Target, a DUF2147 domain-containing protein from Hyphomicrobiales: MAGSFRRVAALAAFVLAATPAFADNYPISGRWGVSTSSAPGPVDCAQLRVITFNGNQRTDTGSGVPTYRNRTVRPNGTTEFSVVDVFTTGQISNAHTSYTLKLIDADRVDMNQQRGGLVKLRKCK

Starting design, a 66-residue minibinder: PFDDSELEGLSADDRDIFRRLYRYLGDDGARDLLRIYLSASDENARQEPIDAFESELEELEEEDEQ

The site on the target combined strands carrying R58, D60, Y68 and H96 to Y99 with loops carrying R49, G62 to V65, F87, I92 and R115. The binder laid its third helix across this surface, with further contacts from the first two helices and the loop before helix 3. All structures and binding outcomes here were computed, and no measurement backs them.

Benchmarked against the starting sequence, which was the initial working design, the D14->K/A40->T mutant ranked far lower for predicted binding. It could not be placed reliably on the target. D14, on helix 1, had formed a salt bridge with target R115, which lysine would be expected to repel. A40, in the loop, had only grazed target G62 and G64. Either replacement could have been responsible.

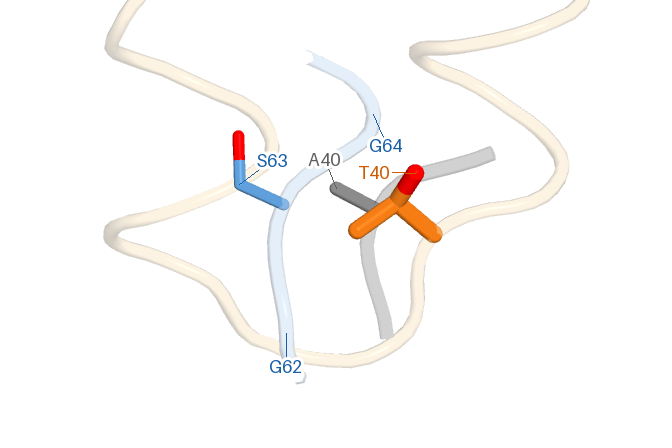
A40->T near target G62, S63 and G64, overlaid on the earlier pose, with the old side chain gray, the new one orange and target residues blue. Dashes in these pictures mark polar contacts in a single prediction; the text goes by what most predictions agree on, which may be fewer bonds.

The A40->P mutant was predicted to bind far less tightly than the working design. It too had no dependable pose. Alanine's light contacts hardly explained this, but its neighbor S41 made a backbone hydrogen bond with target G62, and proline's constrained backbone may have disturbed the loop shape needed for it.

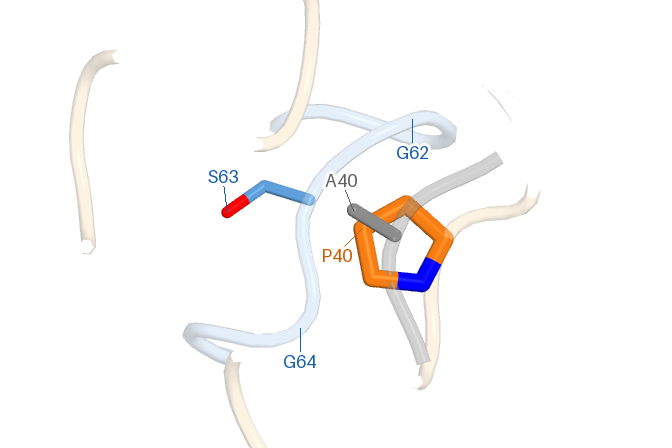
A40->P beside target G62, S63 and G64.

On a quick pass, L33->F seemed to hurt predicted binding. On helix 2, leucine had rested against target I92, and phenylalanine kept that contact while reaching T89. Binder N44 gained a hydrogen bond to the target G116 backbone, but binder D32, E48 and P49 lost their packing against target Q91, Q113 and V65, respectively. The larger ring may have unsettled the fit elsewhere.

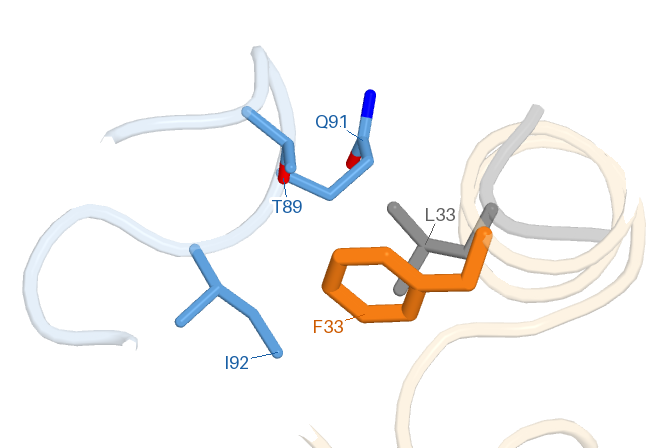
L33->F with target T89, Q91 and I92.

The verdict on I36->V/D51->N was that it appeared to hurt modelled binding badly. The shorter valine on helix 2 still met target G64 but no longer reached V65. On helix 3, asparagine exchanged aspartate's hydrogen bond to target T97 for one to the R115 backbone, and removed a negative charge near that arginine. Binder E48 and P49 also slipped off target Q113 and V65. The two replacements were not tested separately.

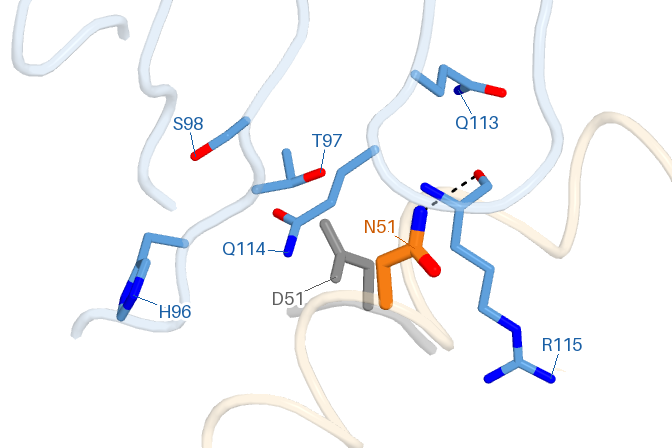
D51->N among target H96, T97, S98 and R115.

A52->Q greatly weakened predicted binding. The alanine, on helix 3, had nestled against target F87, A95 and H96, whereas the mutant found no convincing position. A long polar side chain probably could not fit where a methyl group had sat.

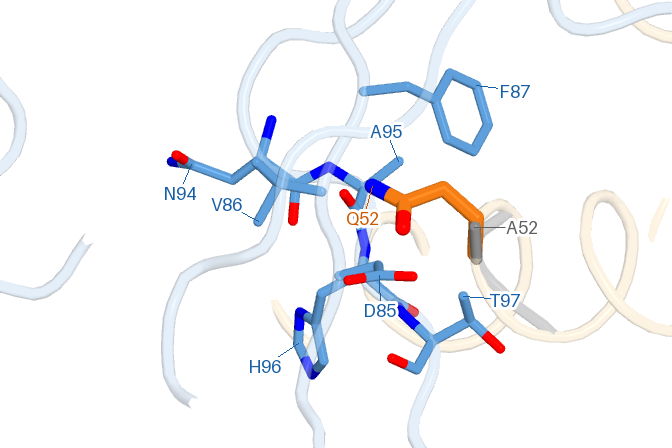
A52->Q overlaid on the earlier pose, near target F87, A95 and H96.

The computed binding outcome for Q47->E/I50->A, relative to the working design, was a gain. Both positions lay on helix 3 against target R115. Glutamate turned glutamine's hydrogen bond with that arginine into a salt bridge and stayed against G116, while alanine kept the R115 contact with less bulk. Binder D51 added a hydrogen bond to the target S98 backbone, and binder E54 lost its salt bridge to R115. The new charge pairing was a plausible cause, though neither replacement was isolated. This mutant became the working design.

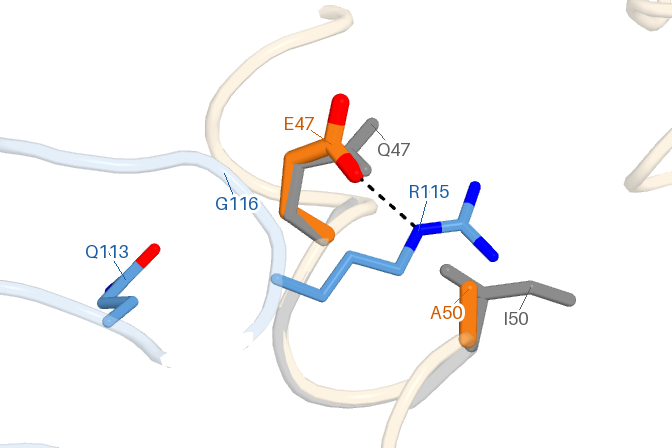
Q47->E/I50->A with target Q113, R115 and G116.

Set against that design, the E48->Q mutant ranked higher for predicted binding. The glutamate, on helix 3, had formed a salt bridge with target R58 but also lay close to the negatively charged D60. Glutamine hydrogen-bonded to R58 and still lay against T97 and Q113. Relief of the repulsion apparently outweighed the lost salt bridge, and the replacement was carried forward.

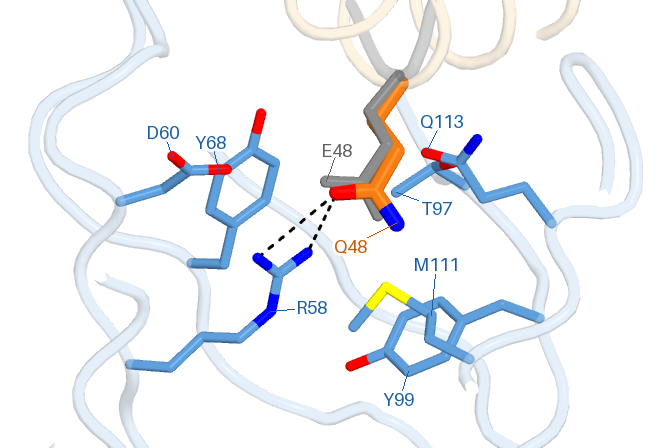
E48->Q with target R58, D60, T97 and Q113.

The N44->A/A52->G mutant was expected to bind far less tightly than the working design. Alanine at 44, early in helix 3, could not keep asparagine's hydrogen bond to target R49, and glycine at 52 only brushed target F87, A95 and H96. The binder shifted, and its E47 and A50 no longer packed against target R115. Both replacements removed interactions, so the loss could not be assigned to one.

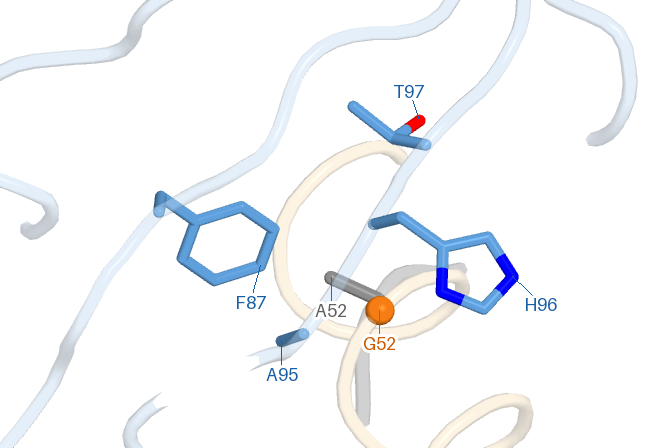
A52->G facing target F87, A95, H96 and T97.

At first look, A40->G/A52->G seemed very damaging to predicted binding. No reliable pose emerged. The mutant lacked both the loop methyl near target G62 and G64 and the helix methyl against target F87, A95 and H96. Glycine also loosens a backbone, which could have mattered at either position.

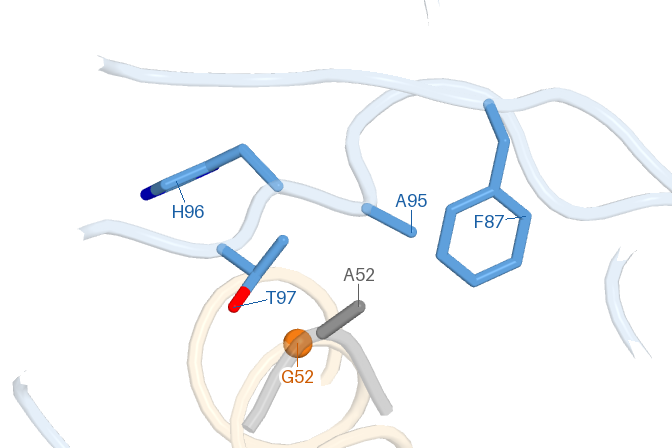
A52->G superimposed on the earlier pose, with target F87, A95 and H96.

S39->A was judged to make little difference to predicted binding. Serine, at the end of helix 2, had skimmed target G64, and alanine skimmed G62 and G64. The hydroxyl appeared to contribute little, and the working design kept its serine.

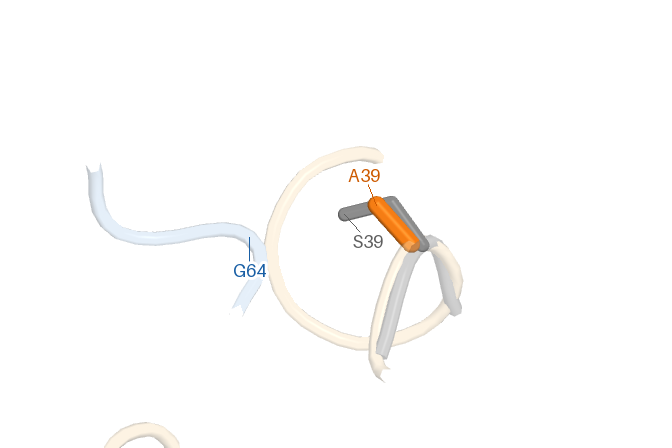
S39->A next to target G64.

D32->R/P49->T sharply weakened modelled binding. On helix 2, aspartate had been in only marginal contact with target T89, and arginine settled against Q91. On helix 3, proline had packed against target V65, whereas the more polar threonine sat loosely near S63, V65 and Y68. New contacts appeared elsewhere, but binder S41, A50 and D51 lost their packing on target G62, R115 and T97, respectively. The missing proline contact was a possible cause, unproven in a double mutant.

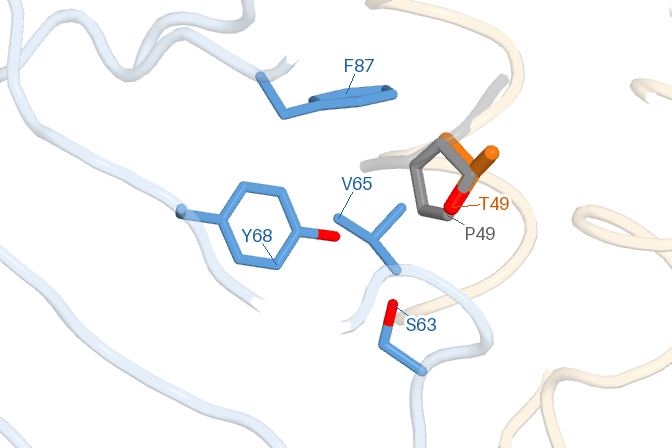
P49->T with target S63, V65, Y68 and F87.

For D32->R/A52->G, the predicted binding outcome against the working design was a large loss. The mutant had no trustworthy pose. It reversed a charge at the edge of the interface, near target T89, and again removed the methyl against target F87, A95 and H96, leaving their separate effects unresolved.

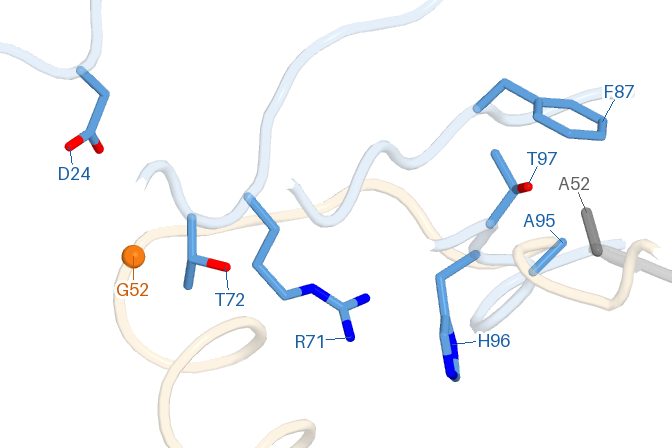
A52->G placed on the earlier pose, with target F87, A95, H96 and T97.

Compared with the working design, the single A52->G mutant ranked far lower for predicted binding. It could not be positioned with confidence either, so this replacement alone was enough to cause a large loss. Together with the glutamine result, that suggested a snug space against target F87, A95 and H96, which alanine filled while also supporting the helix.

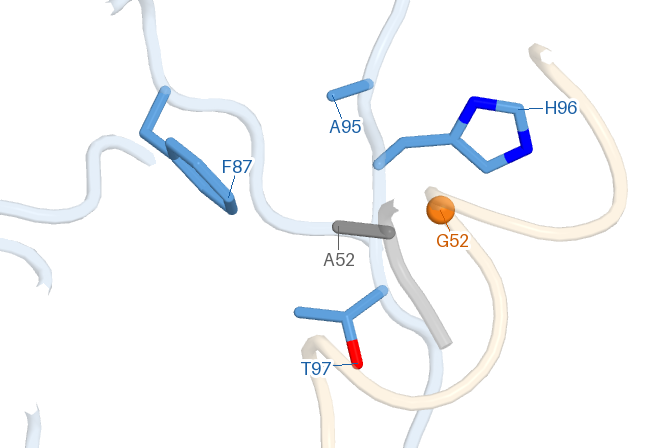
A52->G alone, overlaid on the earlier pose beside target F87, A95 and H96.

The D14->T/A45->T mutant was predicted to hold the target far less tightly than the working design. Threonine at 14 gave up the salt bridge to target R115, although binder E54 regained its own. Threonine at 45, on helix 3, kept alanine's contacts with target R49 and G62 and added S63, but binder S41 lost its packing on G62. The missing charge, crowding by the branched side chain, or both could have accounted for the result.

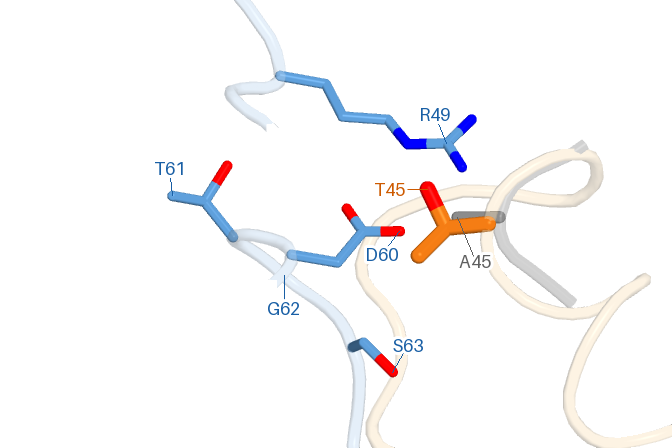
A45->T with target R49, G62 and S63.

In brief, Q48->N/E56->A seemed to hurt predicted binding severely. No credible pose was found. Asparagine was probably too short to reproduce glutamine's hydrogen bond to target R58. Farther along helix 3, E56 had lain against target I92, N94 and A95 and hydrogen-bonded to the backbone of the latter two, which alanine's side chain could not do. Their shares of the loss were unknown.

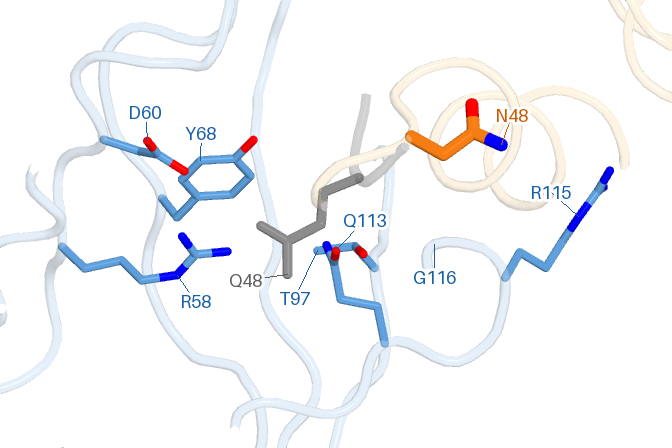
Q48->N with target R58, D60, T97 and Q113.

The assessment of A40->G alone was that it appeared very harmful to modelled binding. Glycine made no lasting target contact, and the binder moved. Binder D14 lost its salt bridge to target R115, L33 left target I92, and S41 lost its backbone hydrogen bond to target G62. Binder E47 ended up near target G62, S63 and the like-charged D60. Since proline had also fared badly, alanine probably mattered more for the loop's shape than for its own contacts.

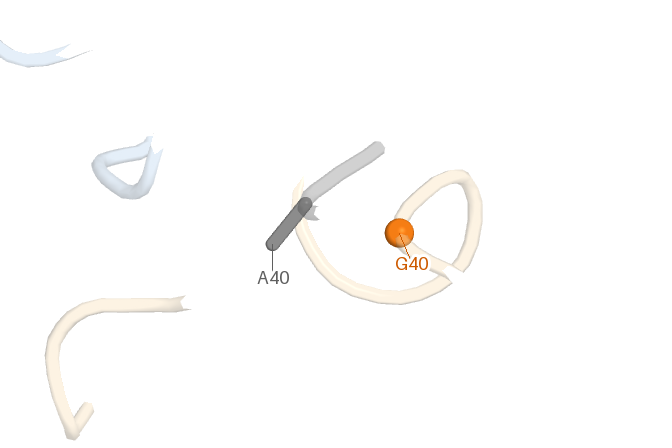
A40->G with the old binder laid onto the new pose and no target residue near enough to draw.

F53->M weakened predicted binding. Phenylalanine, on helix 3, had spanned target F87 and I92, whereas methionine met only F87. Binder E54 recovered its salt bridge with target R115, but this apparently did not make up for the ring's broader hydrophobic coverage.

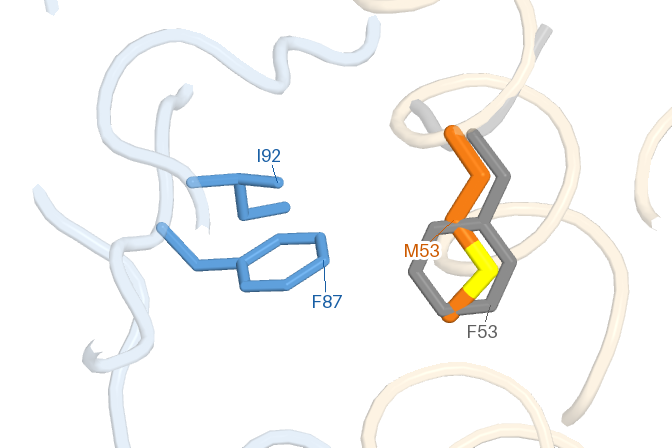
F53->M against target F87 and I92.

Relative to the working design, the computed binding outcome for N44->Y/A52->L was a large loss. Tyrosine lost asparagine's hydrogen bond to target R49, and leucine lay against target Y68 and F87, away from A95 and H96. The binder shifted, breaking the D14 salt bridge to target R115 and the S41 backbone bond to target G62. This was consistent with limited room at 52, though the tyrosine may have contributed.

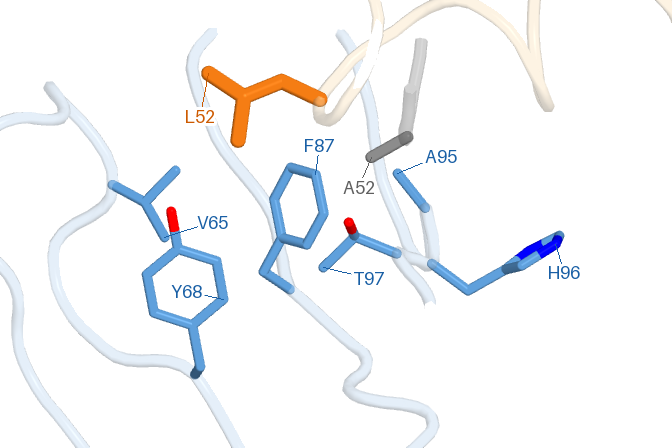
A52->L among target Y68, F87, A95 and H96.

The best design overall carried Q47->E/I50->A/E48->Q. It ranked far above the start for predicted binding, and its interface was modelled with confidence.

Final design: PFDDSELEGLSADDRDIFRRLYRYLGDDGARDLLRIYLSASDENAREQPADAFESELEELEEEDEQ

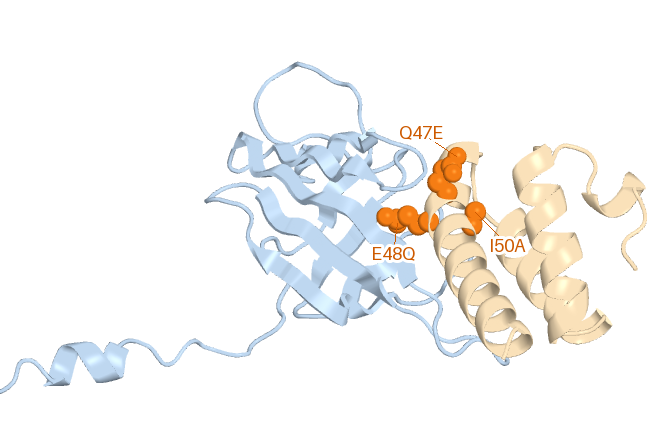
The whole final complex, with the target pale blue, the binder pale orange and side chains that differ from the start as orange spheres.

The predictions favored a binder whose third helix carried most of the interface and matched the target's local charge. Target R115 was best served by acidic groups at binder positions 14 and 47, with A50 and D51 alongside, though these were only changed in pairs. Between target R58 and D60, binder position 48 did better with neutral glutamine than with glutamate. Position 52 favored alanine against target F87, A95 and H96, position 53 an aromatic ring across F87 and I92, and position 33 leucine over phenylalanine at I92. In the binder's loop, A40 appeared to support the backbone bond from S41 to target G62.

The predictions argued against glycine or proline at binder position 40, and against either shrinking or enlarging A52. On weaker evidence from double mutants, they also favored keeping binder I36 and P49 against target V65, N44 and A45 at target R49, and E56 at the backbone of target N94 and A95.